Researcher: What is the target, and what do we start from?

Modeller: The target is a DinB family protein from Chloroflexota, possibly one domain of a longer chain. The binder is a minibinder of 79 residues, with two helices followed by three strands.

Target sequence: MLTHEKQFLAARWEKQRNRLKALVAEAEKYRDQEIYRGWKLKEFLAHMSGWDDAVLDALRAHAAGGPMKTPATRGVDAFNAQTVSTRETLDYEHIRREWDRSHELTIQAIRDLPDEKIVQPLTFPWGEFGTVAYLVEIFVDHEEEHAAHLRQWLEEPGRVVSETH
Starting binder sequence: MSEEEAMKRLQKTLKELEPLADDPNFVEIAKKRFREVLKEIQIVNALYVGLVKTKKGRIDVIVKPDGEVIVLVHEKIDL

Predicted starting complex, target first:
Amino acid sequence: MLTHEKQFLAARWEKQRNRLKALVAEAEKYRDQEIYRGWKLKEFLAHMSGWDDAVLDALRAHAAGGPMKTPATRGVDAFNAQTVSTRETLDYEHIRREWDRSHELTIQAIRDLPDEKIVQPLTFPWGEFGTVAYLVEIFVDHEEEHAAHLRQWLEEPGRVVSETH
Amino acid sequence: MSEEEAMKRLQKTLKELEPLADDPNFVEIAKKRFREVLKEIQIVNALYVGLVKTKKGRIDVIVKPDGEVIVLVHEKIDL
């Protein structure tokens, strides 16, 4: 039954997000320091919120059968730069709340998908054609990679980072 | 056959194919094997069978009641 599949996908992403949120909470006392080259915790959360918004738009378009929204077809690096720069003037507290809300909406959009949309491929934000399950897998993996980096960074906060995002 | 039983059979088939996931002929091998399975079972709705890991990314499989098998090959994207 496809209802079970929607709940499985939503729960899988929620579980990974909760792990990342715990690391973010630990990192907040170091938010004046870079965790990636050029990014403090605020820029990182802006990056994550930007992708949540892009996925939400793709899921809503897919659910409605309407035109696909592909904001990242100019390239992932360009999209990442734009999502960080357009949030530059917002403070950390605003971005932190935005990240919570974008997650809630995206998870709810997965749960609200019509059953037939789980087996129909969609166009991803960067233009790739794939399944909802693979889209979720991509972002679970993305958050797992960032969680691994942040976990390692928290072992020696303030060291010069060599990695860019 | 129930949808749960059909899904278990399809997922077992996908698991048996996993060692071949990096074979350049995997798409043809997978389509052939799932078409054979679909001759043996009856499904009413399209079913998402699952994902297979590859060295470069993932492969998705969807099967349809009319015997169509969709195999989507994905390479990892850095976000």

Researcher: Where does the binder sit?

Modeller: Mostly with its strands and its C-terminal end. Binder L79 fills a greasy, aromatic pocket formed by target W51, W126, I138, F139 and H142, and its backbone hydrogen-bonds to target H165. Next to it, binder I77 touches target V76 and W126. Binder R58 faces the acidic target residues E137 and D141, with L51 beside it on target Y134 and E137. Binder Y48, D60, I62, L72 and H74 cover the stretch from target P121 through E128 and G130 to A133, and A46 rests on target V119.

Researcher: How far can these answers be trusted?

Modeller: Nothing here has been tested at the bench: the structures and every effect on binding are a model's predictions. Each candidate is a set of mutations on the template, and the template changes only when a candidate is predicted to bind better.

Researcher: Evaluate the effect of L51S+L72I+I77T on the affinity of the binder for the target.

Modeller: Predicted affinity decreases. S51 loses L51's contact with target Y134 and E137, and R58 drops its salt bridge to target D141. I72 still covers target P121 and G130 and adds F129, while T77 keeps W126, loses V76 and hydrogen-bonds to target E128. Serine is probably too small and polar to replace leucine on Y134, though the three mutations can't be separated.

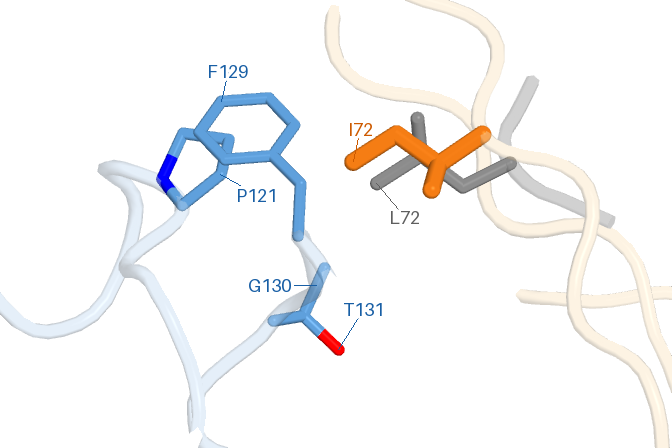
L72I in close-up, old side chain gray, new one orange, with target P121, F129, G130 and T131 in blue. Only one of the repeated predictions is pictured each time, with dashes for its possible hydrogen bonds; the discussion ignores those that don't recur across predictions.

Researcher: Would L47G+H74Q+D78N be a step backward for this binder?

Modeller: Yes, binding is predicted to worsen by a large margin. In strand 3, H74 hydrogen-bonds to target E128 and lies on Y134. Q74 stays on Y134 but turns its hydrogen bond to the backbone of target T131. Residues 47 and 78 only graze target V119 and V76, before and after. Nearby, Y48 lets go of target T131 and A133, and L51 of Y134. Glycine's flexibility may loosen strand 1, but that is a guess.

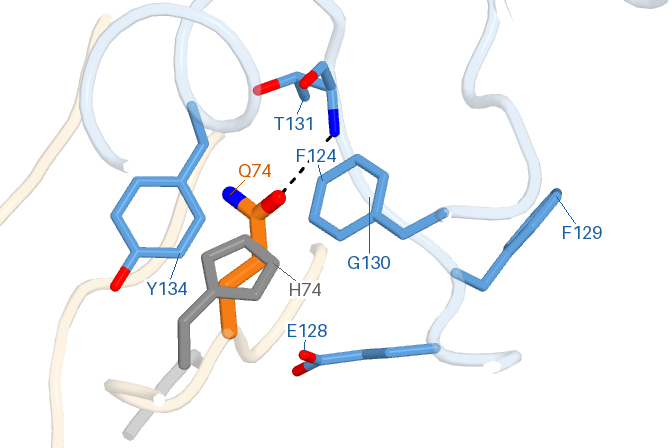
H74Q beside target F124, E128, F129, G130, T131 and Y134.

Researcher: Does E3R+L72T+K76L reduce the binder's affinity for the target?

Modeller: Yes, predicted affinity drops heavily, despite a gain in helix 1. There, E3 merely grazes target M1, whereas R3 forms a salt bridge with target E5, touches L2 and hydrogen-bonds to the backbone of M1. In strand 3, T72 loses L72's hold on target P121 and G130, and neighboring I62 and D60 lose contacts too. L76 stays marginal, near target Y134 and D141. Threonine is smaller and more polar than leucine, which may explain part of the loss.

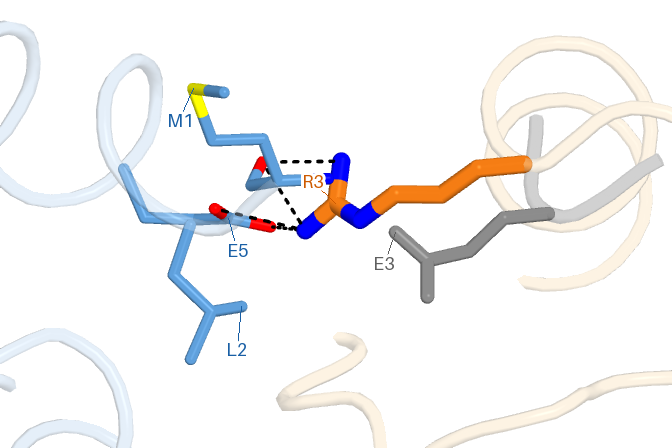
E3R beside target M1, L2 and E5.

Researcher: Rate R58L+E75L+I77P as positive, negative, or null for affinity.

Modeller: Strongly negative, most likely, by the model's estimate. It finds no placement of this candidate that it trusts, so there are no new contacts to read. What is at stake is clear from the template: R58's salt bridges to target E137 and D141, I77's contact with V76 and W126, and a light touch of E75 on Y134. Leucine has no charge to offer two acids, a likely contributor, though proline at 77 may matter as much.

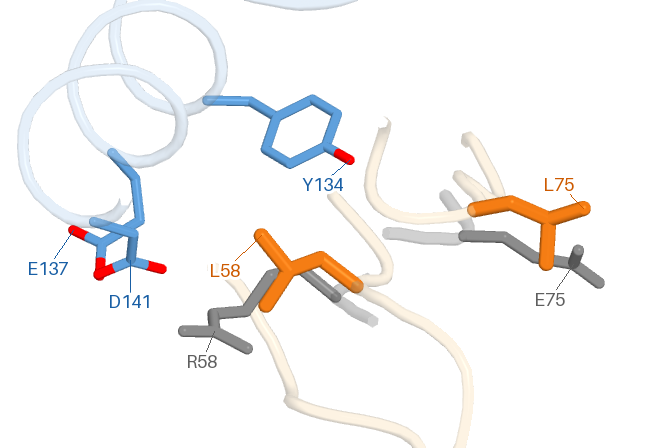
R58L and E75L beside target Y134, E137 and D141.

Researcher: Evaluate the effect of E3S+L51F+L79E on the affinity of the binder for the target.

Modeller: Affinity is predicted to fall sharply. All three new residues end up without steady target contact. The largest loss is at the C-terminus, where L79 had filled the pocket around target W51, W126 and F139. I77 leaves target V76 and W126 as well, and R58 loses D141. A negative charge probably suits that greasy pocket badly, but L51F and E3S come along with it.

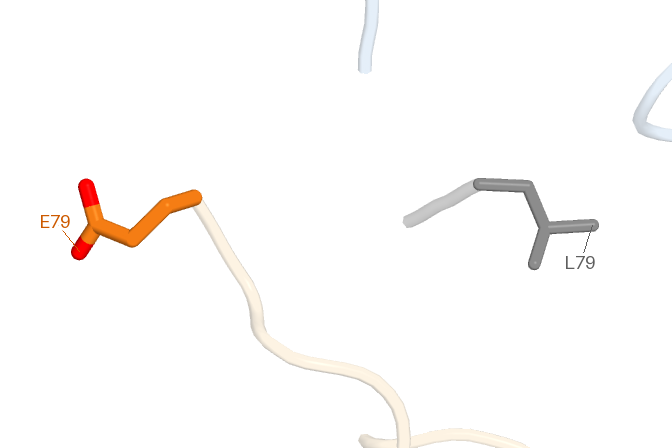
L79E, with the old binder laid onto the new pose; no target residue is close enough to be drawn.

Researcher: Would Y48M+L72N+H74W be a step backward for this binder?

Modeller: Yes, a large one, according to the prediction, and the model can't place the binder with any confidence. The template has Y48 on target T131 and A133, L72 on P121 and G130, and H74 hydrogen-bonded to E128. Asparagine is polar where leucine was greasy, and tryptophan is much bulkier than histidine. Either could plausibly hurt, and nothing here tells them apart.

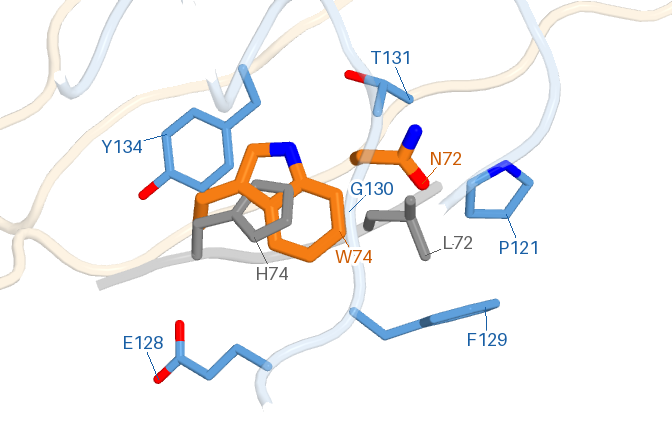
H74W and L72N beside target P121, E128, F129, G130, T131 and Y134.

Researcher: Does Y48R+L51V+E75R reduce the binder's affinity for the target?

Modeller: No, predicted affinity seems steady, so the template stays. R48 keeps target T131, gives up A133 and gains a salt bridge with target E5. V51 no longer reaches Y134 or E137, R58 loses D141, and R75 only skims E128 and Y134. The new charge pair at 48 may offset what is lost around 51 and 58.

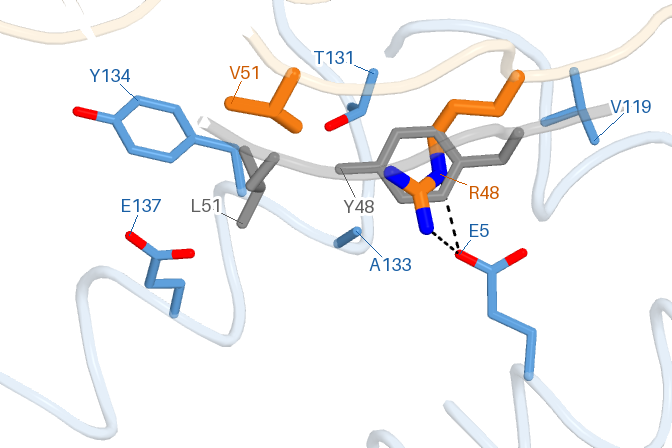
Y48R and L51V beside target E5, V119, T131, A133, Y134 and E137.

Researcher: Rate T54K+R58K+I77K as positive, negative, or null for affinity.

Modeller: Negative, most likely, on the predictions. K58 holds target Y134 and the salt bridge to E137 but misses D141. K77 keeps W126 and loses V76. Residue 54, in a loop, touches nothing either way. A charged lysine is probably a poor match for the greasy spot that I77 occupies, though the change at 58 could also contribute.

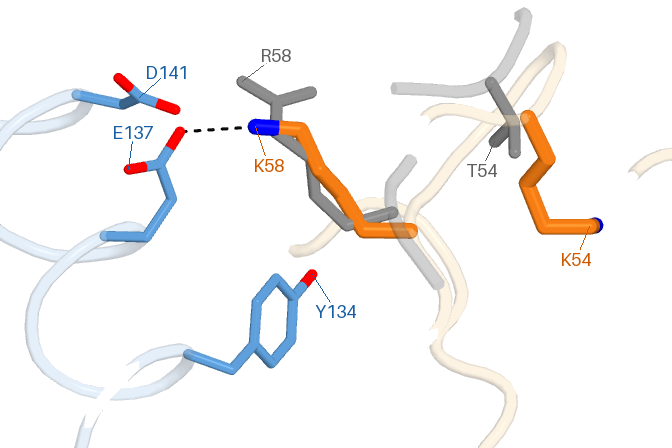
R58K and T54K beside target Y134, E137 and D141.

Researcher: Evaluate the effect of E3Y+R58M+D60V on the affinity of the binder for the target.

Modeller: Predicted affinity decreases, and by a lot. No reliable pose comes out, so only the template's contacts can be discussed. R58 pairs with target E137 and D141, D60 hydrogen-bonds to T131, and E3 grazes M1. Methionine and valine can supply neither the charge nor the side-chain hydrogen bond, which fits the drop without proving which one causes it.

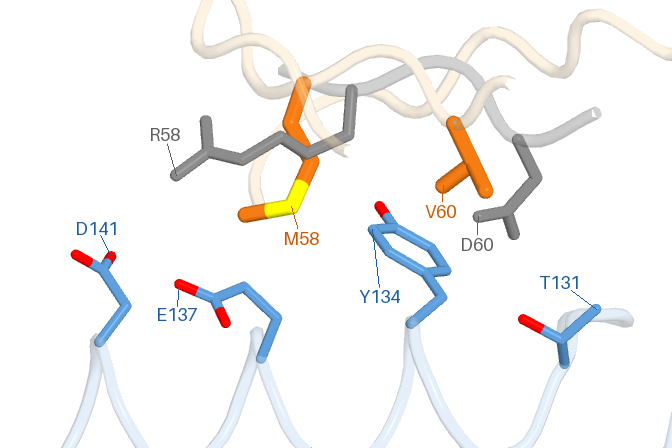
R58M and D60V beside target T131, Y134, E137 and D141.

Researcher: Would A6S+A46V+L72I be a step backward for this binder?

Modeller: Yes, binding is expected to worsen. V46 loses A46's contact with target V119, although neighboring L47 picks it up. I72 keeps P121 but not G130, and Y48 comes away from T131 and A133. Residue 6, in helix 1, has no target contact in either version. Isoleucine's different branching may fit less well at 72, but A46V is an equally open suspect.

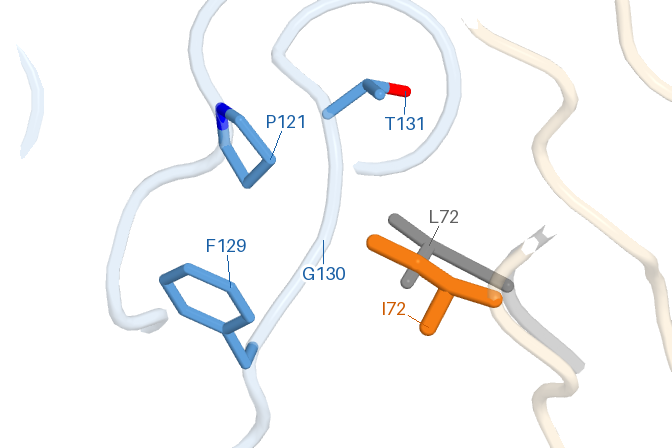
L72I beside target P121, F129, G130 and T131.

Researcher: Does L51H+R58Y+L79H reduce the binder's affinity for the target?

Modeller: Yes, it seems to, severely, in the model's view. The binder's position can't be pinned down. The mutations hit L51 on target Y134 and E137, R58 with its two acidic partners, and L79 in the aromatic pocket. Tyrosine lacks arginine's positive charge, and histidine is more polar than leucine, so all three swaps plausibly cost something.

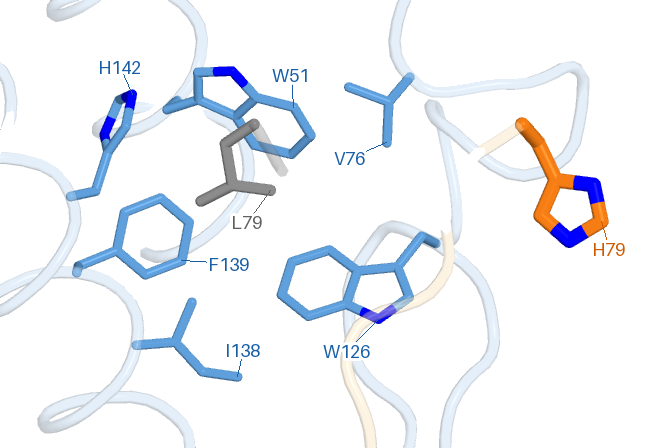
L79H, laid onto the earlier design's pose, beside target W51, V76, W126, I138, F139 and H142.

Researcher: Rate R58K+D60E+I70M as positive, negative, or null for affinity.

Modeller: Positive, most likely, so this candidate is predicted to improve on the template and replaces it. E60 still hydrogen-bonds to target T131, now to its backbone too, and also touches Y134. M70, in strand 3, reaches P121, which I70 did not. K58 keeps Y134 and the salt bridge to E137 while giving up D141, and L51 loses E137. Glutamate is longer than aspartate, which may account for its wider reach, but the gain belongs to the set.

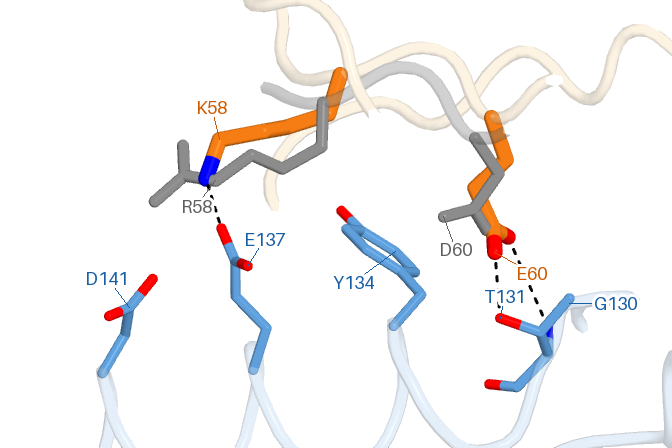
R58K and D60E beside target G130, T131, Y134, E137 and D141.

Researcher: With K58, E60 and M70 now in the template, evaluate the effect of I41H+A46P+L47M on the affinity of the binder for the target.

Modeller: Predicted affinity increases, and these three mutations join the template. Their own contacts are slight: P46 brushes target L2 and V119, M47 only V119, and H41, in helix 2, nothing. Elsewhere, binder E3 and M7 settle on target M1, and L51 regains E137. Proline is stiff and may steady the loop before strand 1, but the contacts don't firmly explain the gain.

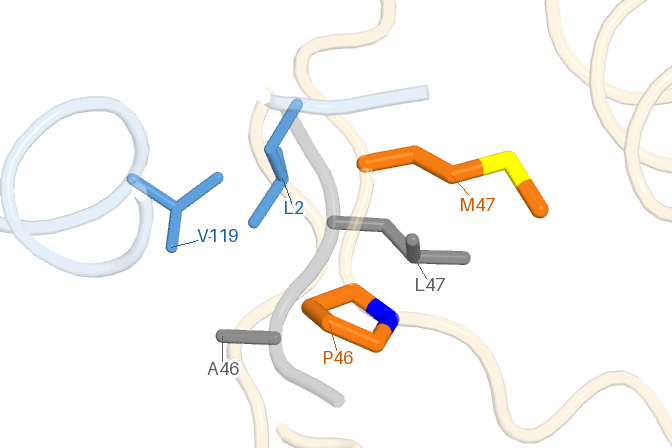
L47M and A46P beside target L2 and V119.

Researcher: Would Y48F+H74Q+L79Y be a step backward for this binder?

Modeller: Yes, a big one by prediction, with no dependable pose. The template's Y48 lies on target T131 and A133, H74 hydrogen-bonds to E128, and L79 fills the pocket. Tyrosine is larger than leucine and carries a polar hydroxyl, so it may not fit there. The other two mutations remain possible causes.

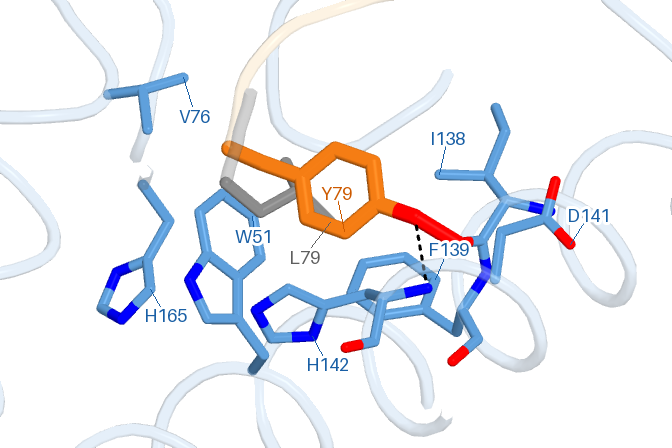
L79Y beside target W51, V76, I138, F139, D141, H142 and H165.

Researcher: Does E3L+K58R+P65R reduce the binder's affinity for the target?

Modeller: No, affinity is predicted to hold about level, and the template is kept. R58 makes the same contacts as K58, with Y134 and both acids, E137 and D141. L3 stays on target M1. R65, in a loop, gives up P65's contact with V119 at no visible cost. The likely reason is that the positive charge at 58 is preserved.

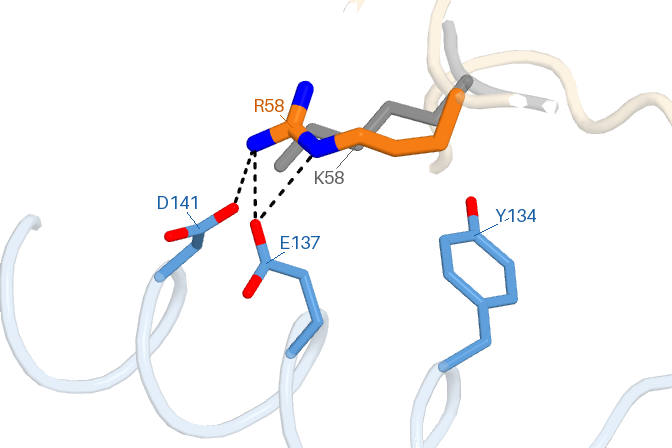
K58R beside target Y134, E137 and D141.

Researcher: Rate N25D+E36D+M70E as positive, negative, or null for affinity.

Modeller: Null, most likely, as modelled, and the template is unchanged. E70 only skims target P121 and F129, where M70 had rested on P121. I62 moves onto P121, which may compensate. Residues 25 and 36 are away from the target in both versions.

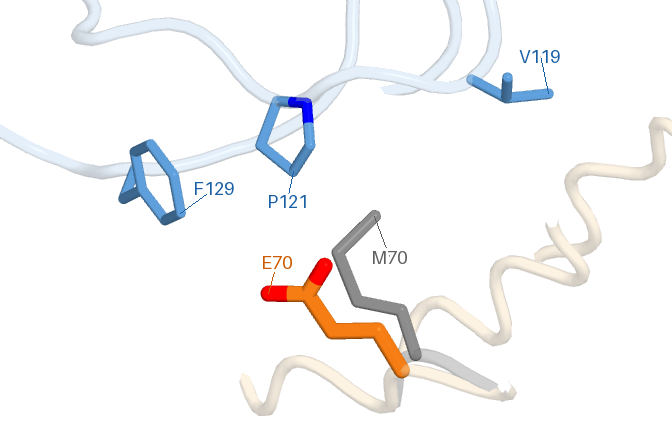
M70E beside target V119, P121 and F129.

Researcher: Evaluate the effect of E3T+L51A+L79F on the affinity of the binder for the target.

Modeller: Affinity is predicted to decrease greatly. Yet F79 keeps every pocket contact, including the backbone hydrogen bond to H165, and adds V76. The losses lie elsewhere: A51 no longer reaches Y134 or E137, and T3 and M7 leave M1. Alanine is probably too short at 51, but the contacts alone don't account for so large a fall.

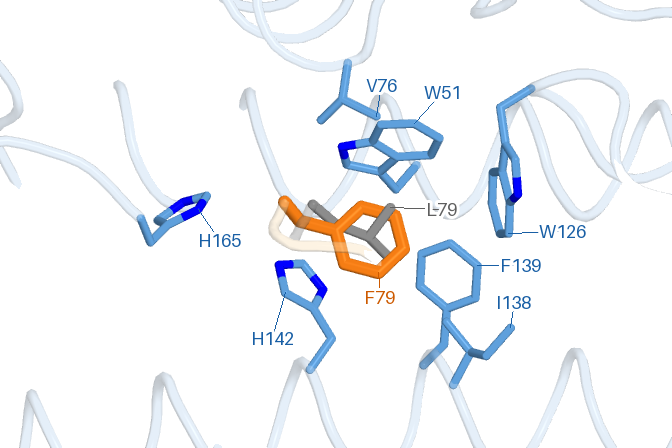
L79F beside target W51, V76, W126, I138, F139, H142 and H165.

Researcher: Which design stands as the best?

Modeller: The template carrying I41H+A46P+L47M+R58K+D60E+I70M. It is predicted to bind far better than the starting design, with a confidently modelled interface.

Best binder sequence: MSEEEAMKRLQKTLKELEPLADDPNFVEIAKKRFREVLKEHQIVNPMYVGLVKTKKGKIEVIVKPDGEVMVLVHEKIDL

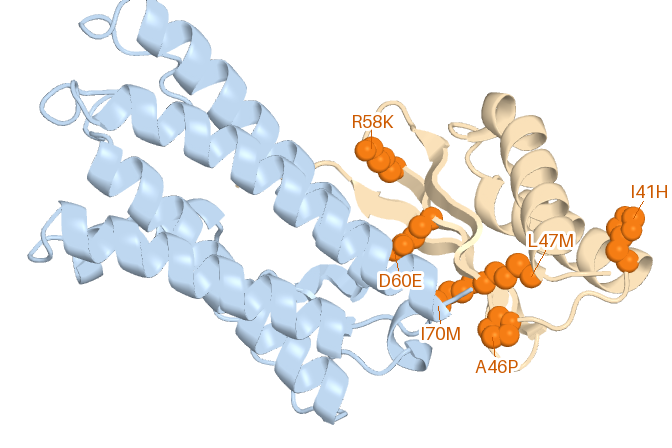
The whole complex, target pale blue and binder pale orange, with the side chains that differ from the start as orange spheres.

Researcher: So what does this target want from a binder?

Modeller: The predictions favor a greasy C-terminal anchor, leucine at 79, in the pocket of target W51, W126, I138, F139 and H142. Every replacement tried, whether acidic, polar or aromatic, came in a candidate that fared far worse, always with other mutations alongside.

Position 58 wants a positive charge facing target E137 and D141. Lysine and arginine both serve, while the candidates with leucine, methionine or tyrosine there all fell far behind. At 60, glutamate on T131 belongs to a gain, and valine to a heavy loss.

Leucine at 72, on P121 and G130, and histidine at 74, by E128 and Y134, are best kept, since no candidate that changed either was predicted to hold level. The same goes for isoleucine at 77, against V76 and W126: avoid threonine, lysine and proline there.

Positions 48 and 51 are less clear. Arginine at 48 and valine at 51 were tolerated together, but the other changes at each came with losses. The edges look more forgiving: glutamate at 70 and arginine at 65 cost nothing visible, and proline at 46 came with a gain. Because mutations always arrived in groups, these are leanings to test one at a time, not settled rules.